Side-chain swaps in a minibinder against pyridoxamine 5'-phosphate oxidase

This site on pyridoxamine 5'-phosphate oxidase from Mycobacteroides franklinii mixes arginines and acidic groups with aromatic and aliphatic patches. A binder has to cover the nonpolar surface without leaving nearby charges unpaired. Every structure and outcome here is computed, with predicted interface quality standing in for an assay.

Target sequence: MPLAPELVDFVTKHPDAAMITLRDNGTPHMARIEICVVDGRLRATGAPNLVRTRNLRRDPRCSLFVFGPHPFWLGLETEATITEGDVGQDLIQLLRARHGTGPAGTVLAHDDKLGHDRPYPEAEYVTHARVNQLLIYDFGVLKAYGNYVPA

Starting binder, 67 residues: SEQEARARKSLREYIAQVRKILAEAKGGSPEQRKQAALELKFARELYETNLEPVLAGKSEDSDYPPF

Predicted structure:
Amino acid sequence: MPLAPELVDFVTKHPDAAMITLRDNGTPHMARIEICVVDGRLRATGAPNLVRTRNLRRDPRCSLFVFGPHPFWLGLETEATITEGDVGQDLIQLLRARHGTGPAGTVLAHDDKLGHDRPYPEAEYVTHARVNQLLIYDFGVLKAYGNYVPA
Amino acid sequence: SEQEARARKSLREYIAQVRKILAEAKGGSPEQRKQAALELKFARELYETNLEPVLAGKSEDSDYPPF
């Protein structure tokens, strides 16, 4: 099923979410995540050693709470799959959808030390993705609810 | 604990990765040494943001930077 246009519009405007996965004992784990829609797919960047990644390998159920300005919000119940391997170009595409287009030959990404986005040469970002075995979460939306359709 | 065991495994993997990068750069061309420096930079940045806080008991999980 293609994603509803109002869902795509809301996520594009409001990429910040809480990501909820299930621990082996069934209790929730919660963490911040930035999401986007690329080629009709709801996606985000991940890494192999995160608690959320281990949880998803065991149990693909994943909820997202997308923060809009009061009173807008979007709840998503999903089944997540993990795309791994040579994902550098997929990640560049994802970052461009998330952060926009930067100077030629670069991708914009958040620098935690600066606290804001800055350009990275594409080749450097691909190196980062390979060295750190970055991966992609694909969220298959099962339910969407909340207050995310403007009047 | 399972979290502590995972963090120790990740630390061993990080150390092994650093050793591999250094071994591959030994006796290499200037381009190979520059590439190795870049690889070490990114591996260290991931260690500092995601693994080091867990090992220090300051975090269970941290958001992976999209940089």

In the starting model, the binder's second helix lies against the target helix bearing E124, T127, H128, R130 and V131, while its acidic tail reaches target R23 and R52. Each variant is compared with the parent sequence, meaning the best design so far.

1. The N50->E variant is predicted to be a much weaker binder than the parent sequence. Binder N50, in helix 2, only grazes target L50, and the variant cannot be placed reliably. A charge beside a leucine may be costly, but so faint a contact explains little.

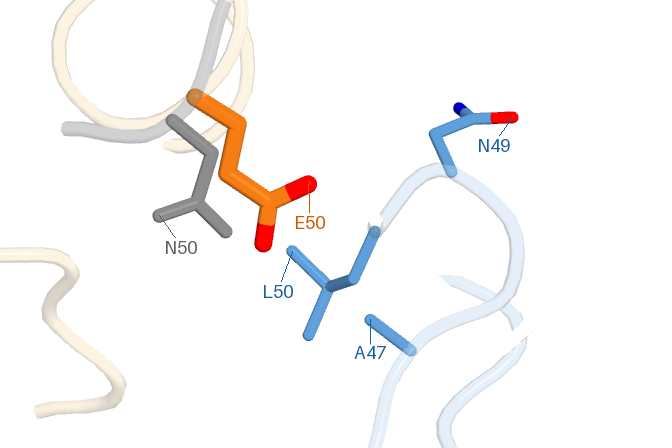
N50->E laid onto the parent's pose near target A47, N49 and L50, with the old side chain gray, the new one orange and target residues blue. Here and below, any dashes link polar atoms that lie close in one sampled model; the description keeps to bonds found in a majority of the models.

2. Following E39->T, the complex is predicted to be much less stable. Binder E39, in helix 2, forms a salt bridge with target R130 and rests against V131. The variant has no dependable pose, plausibly because threonine lacks both the charge and the reach for that pairing.

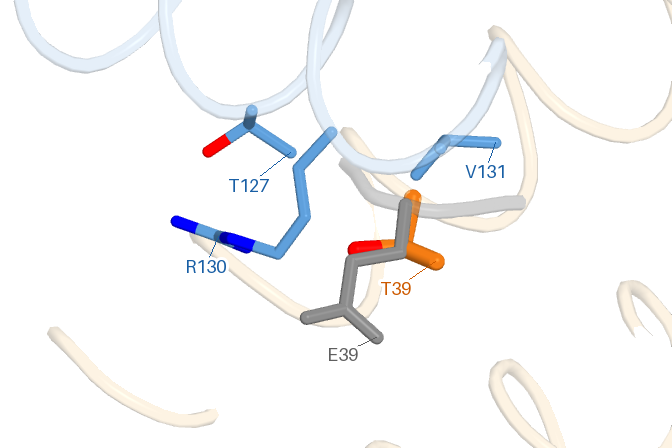
E39->T with target T127, R130 and V131.

3. My read on P66->F is a probable large loss in predicted affinity. Binder P66, in the tail, just brushes target Y125, and the variant's placement is uncertain. That contact does not explain the loss, though proline's rigidity may help shape the tail.

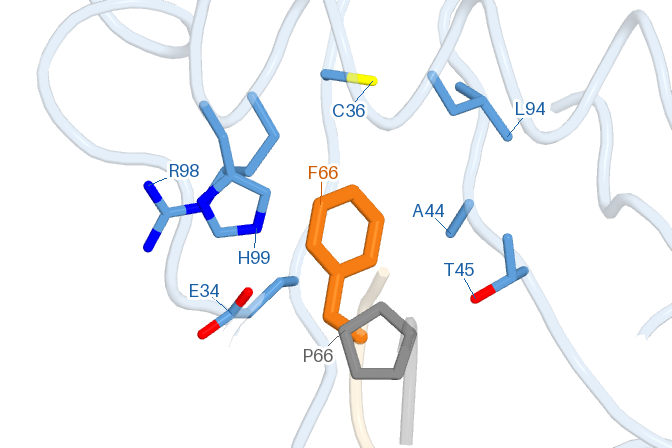
P66->F with target residues including E34, T45, L94 and R98.

4. The predicted effect of E39->I on binding is negative. Isoleucine could in principle cover target V131, but it cannot pair with R130, and no trustworthy pose emerges.

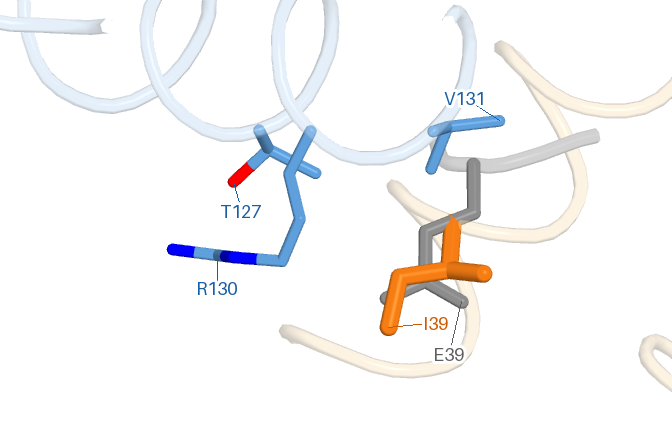
E39->I with target T127, R130 and V131.

5. Judged against the parent sequence, E39->F brings a reduction in predicted binding. Again the binder's position is unresolved. Threonine, isoleucine and phenylalanine differ in size and polarity but all remove the carboxylate, which points to the salt bridge with target R130 as what this position supplies.

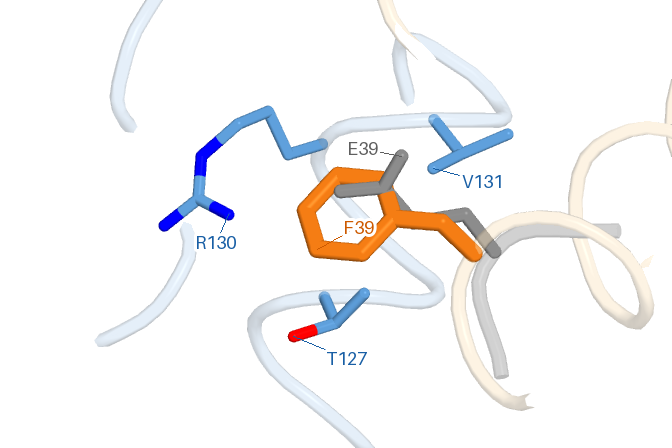
E39->F with target T127, R130 and V131.

6. The F42->N variant is a weaker binder in the prediction. Binder F42, in helix 2, lays its ring against target E124 and H128, and its backbone hydrogen-bonds to N132. With asparagine there is no reliable pose, probably because a small polar amide cannot cover the same surface.

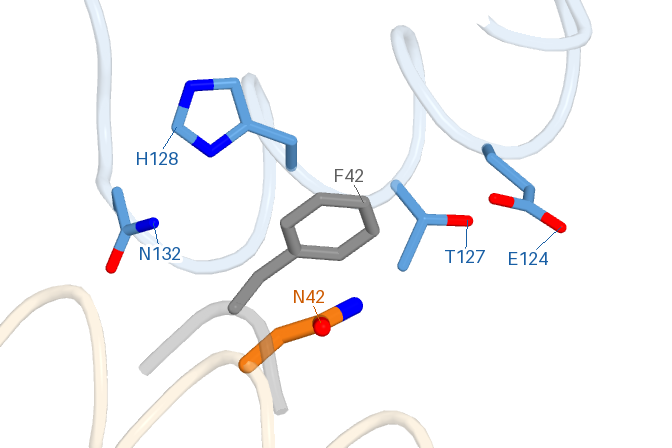
F42->N laid onto the parent's pose, with target E124, T127, H128 and N132.

7. Following S10->A, the modelled complex is much more stable. Binder S10, in helix 1, skims target N49, while alanine makes no lasting contact. The pose shifts, however: binder F42 adds packing with target T127 and V131, and binder D61 gains a backbone hydrogen bond to target H29. Binder R6 leaves target R54, ending a close approach of positive charges, and F42 gives up its bond to target N132. The benefit seems to come indirectly, through this reseating. A10 joins the parent sequence.

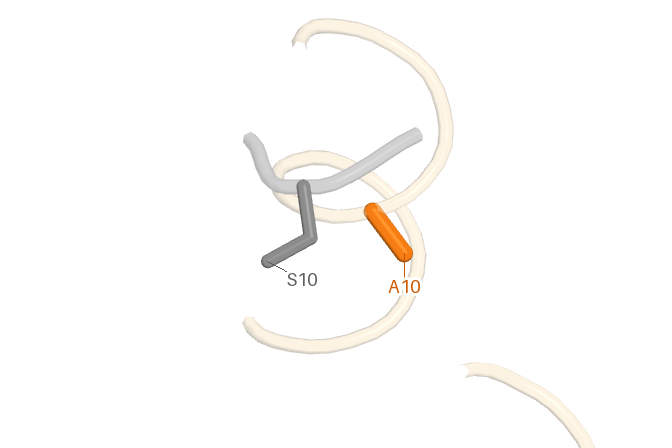
S10->A with the old binder laid onto the new pose and no target residue close enough to draw.

8. I read R8->E as a probable gain in predicted affinity. Neither residue holds a contact with the target from this helix 1 position, but neighboring binder K9 gains a hydrogen bond to target N49. A more negative binder may also suit the arginines of this site, although the contacts do not establish the cause. E8 is carried forward alongside A10.

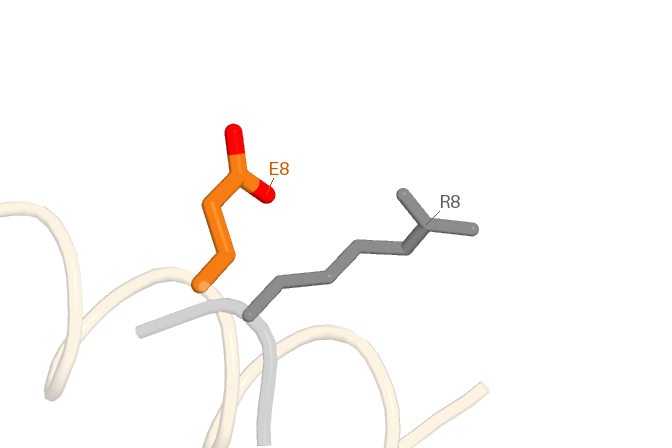
R8->E with no target residue close enough to draw.

9. The computed effect of F67->H on binding is negative. In the current parent, terminal F67 has left its starting place by target Y120 and H128. It now nestles among target T45, G46, A47, L50 and L134, with a backbone-to-backbone hydrogen bond to E34. Histidine instead lies against target H110 and bonds through the backbone to H128. The smaller, more polar ring appears ill suited to the largely nonpolar pocket.

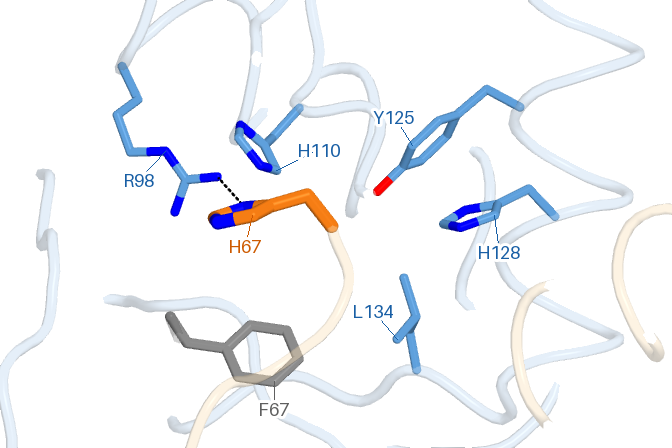
F67->H with the old binder laid onto the new pose, near target H110, Y125, H128 and L134.

10. Relative to the parent sequence, E45->P causes a large reduction in predicted binding. Binder E45 rests against target K113, and proline loses that contact. The salt bridge from binder E48 to K113 also goes, as does the bond from binder K9 to target N49. Binder K41 trades its proximity to target R118 for a salt bridge with E124, but this does not compensate. Proline has no backbone NH and probably distorts helix 2.

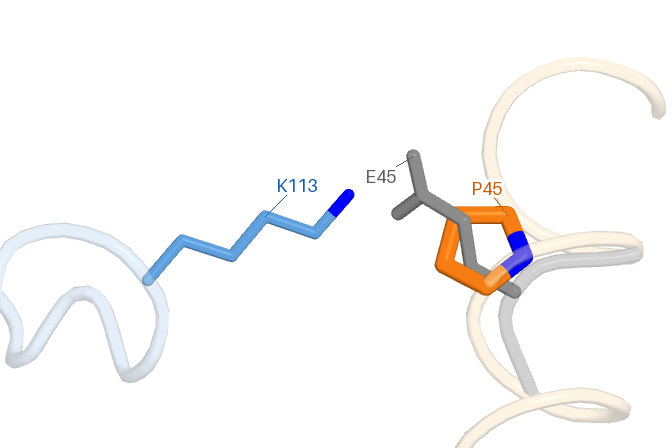
E45->P with target K113.

11. The E13->D variant is predicted to bind about as well as the parent sequence. Both acids only graze target N49 from helix 1, so shortening the side chain has little to disturb. The parent keeps E13.

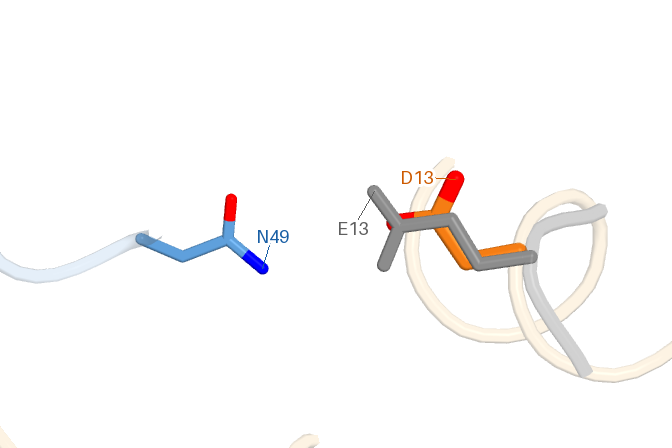
E13->D with target N49.

12. Following E13->A, the modelled complex is about equally stable. The faint contact with target N49 disappears, along with binder K9's hydrogen bond to it. Neither the charge at position 13 nor that bond seems essential, so the bond is a doubtful explanation for the R8->E gain. The parent is unchanged.

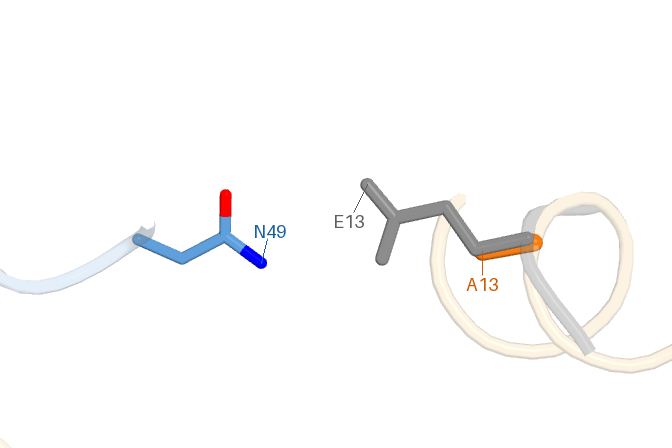
E13->A with target N49.

13. P65->L probably means a large loss in predicted affinity. Binder P65, in the tail, sits against target D112. Leucine moves to target T45, G46 and A47, where binder F67 had been, and F67 returns to target Y120 and H128. Binder D63 loses its packing with target V51 and its bond to the R52 backbone, and the bridge from binder E48 to target K113 breaks. Leucine seems to compete for the phenylalanine's pocket and pull the tail out of register.

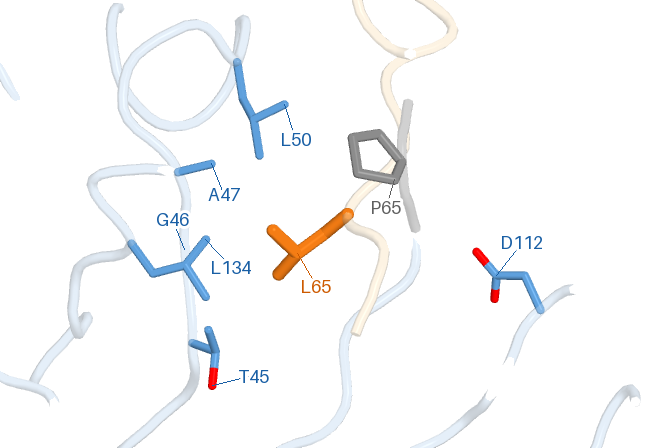
P65->L with target T45, G46, A47, L50, D112 and L134.

14. The predicted effect of A10->V on binding is neutral. Neither side chain keeps a target contact, and binder K9's bond to target N49 again goes without evident cost. Since valine serves as well as alanine, the earlier gain may owe more to removing serine's hydroxyl than to an exact fit. A10 stays.

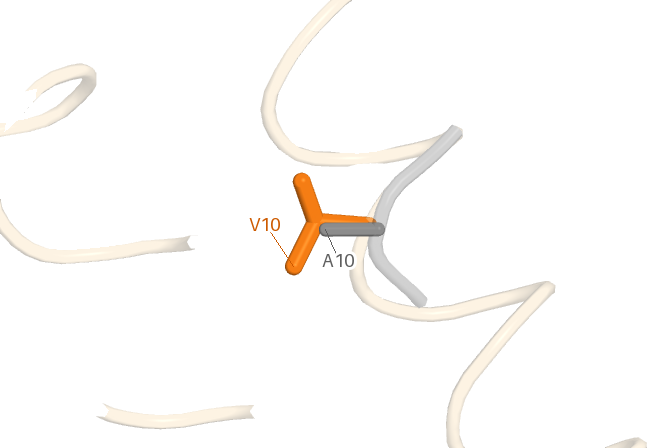
A10->V with no target residue close enough to draw.

15. Compared with the parent sequence, D63->S gives a reduction in predicted binding. Binder D63 lies against target L50, V51 and R52, hydrogen-bonds to the backbone of the last two, and forms a salt bridge with R52. Serine only brushes this region. Binder P65 and P66 find new packing, but F67 loses target E34, T45 and G46. A short hydroxyl side chain apparently cannot replace a carboxylate that engages both backbone and arginine.

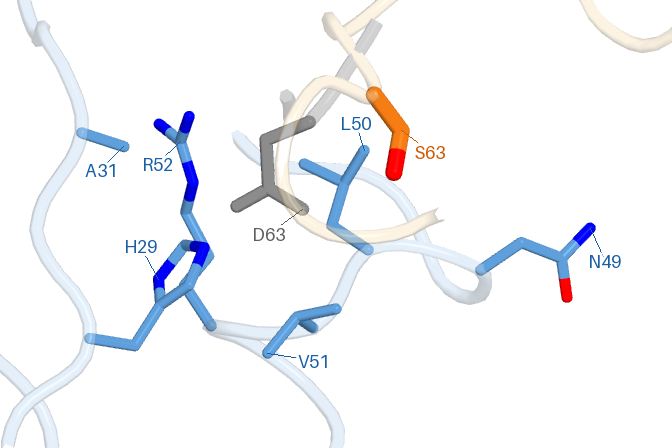
D63->S with target N49, L50, V51 and R52.

16. The D61->T variant is expected to be a much weaker binder. Binder D61, in the tail, forms a salt bridge with target R23 and meets H29 through packing and a backbone hydrogen bond. Threonine keeps none of this. Binder F67 also loses target E34 and T45, and binder K9 loses target N49. The aspartate probably anchors the tail well beyond its own contacts.

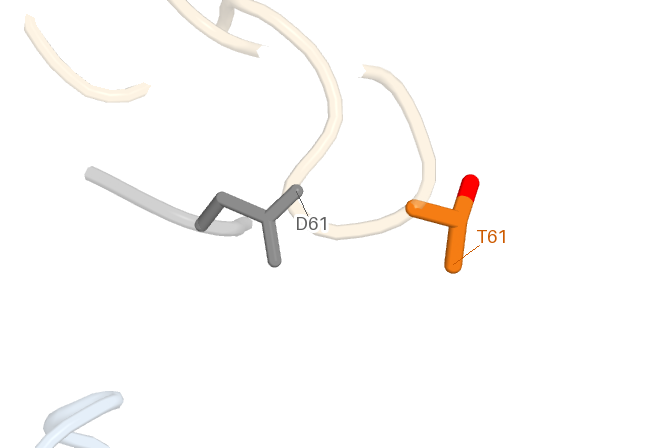
D61->T with the old binder laid onto the new pose and no target residue close enough to draw.

17. Following F42->L, the complex is predicted to be less stable. Binder F42 now spans target Y120, E124, T127, H128 and V131. Leucine keeps the last three but misses Y120 and E124, and moving binder K41 away from target R118 does not offset this. Taken with the asparagine result, this suggests that the position needs the breadth of a ring as well as hydrophobicity.

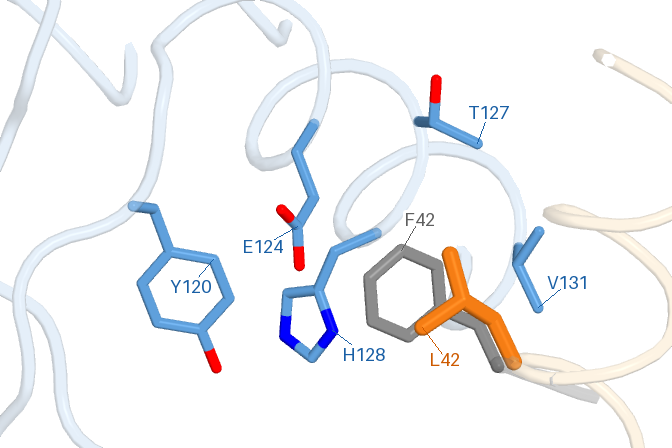
F42->L with target Y120, E124, T127, H128 and V131.

18. My read on F67->W is a probable loss in predicted affinity. Tryptophan gives up the pocket around target T45, G46 and A47 and the backbone bond to E34, only skimming H110 and L134. Binder K9 also loses target N49. With histidine and tryptophan both displaced, the pocket seems to select for phenylalanine's size and nonpolar character.

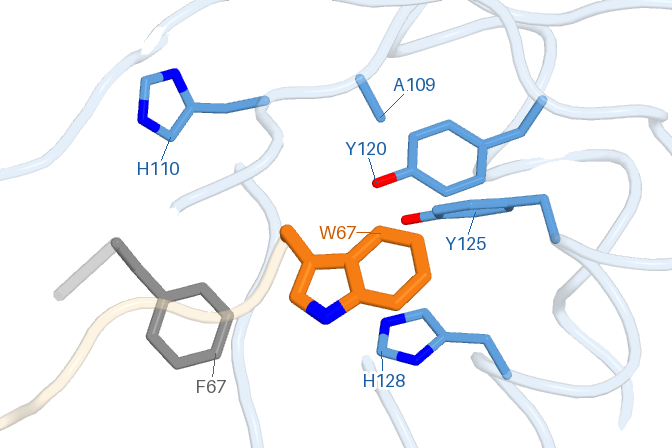
F67->W with the old binder laid onto the new pose, near target H110, Y120, Y125 and H128.

The best design carries R8->E + S10->A. It has a confidently modelled interface and is predicted to bind far better than the starting binder.

Final sequence: SEQEARAEKALREYIAQVRKILAEAKGGSPEQRKQAALELKFARELYETNLEPVLAGKSEDSDYPPF

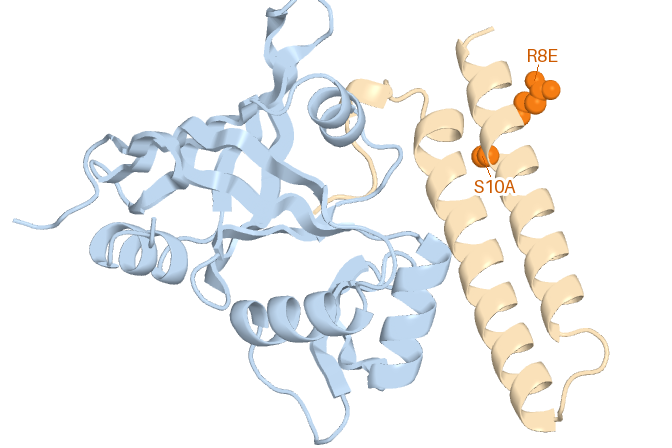
The whole final complex, with the target pale blue, the binder pale orange and the changed side chains, E8 and A10, as orange spheres.

For this target, the predictions favor a binder that holds on through both helix 2 and the tail. The helix needs a broad aromatic ring at 42, across the target patch from Y120 to V131, and an acid at 39 facing target R130. The tail does best with aspartates at 61 and 63, paired with target R23 and R52, and with phenylalanine at 67 in the pocket lined by target T45, G46, A47, L50 and L134. In helix 1, positions without lasting contacts still matter: glutamate is preferred to arginine at 8, and alanine or valine to serine at 10, while 13 tolerates aspartate or alanine.

The predictions disfavor neutralizing the anchoring acids, shrinking F42, exchanging F67 for histidine or tryptophan, and placing proline at 45 or glutamate at 50. They also argue against trading the tail prolines at 65 and 66 for bulky hydrophobic residues.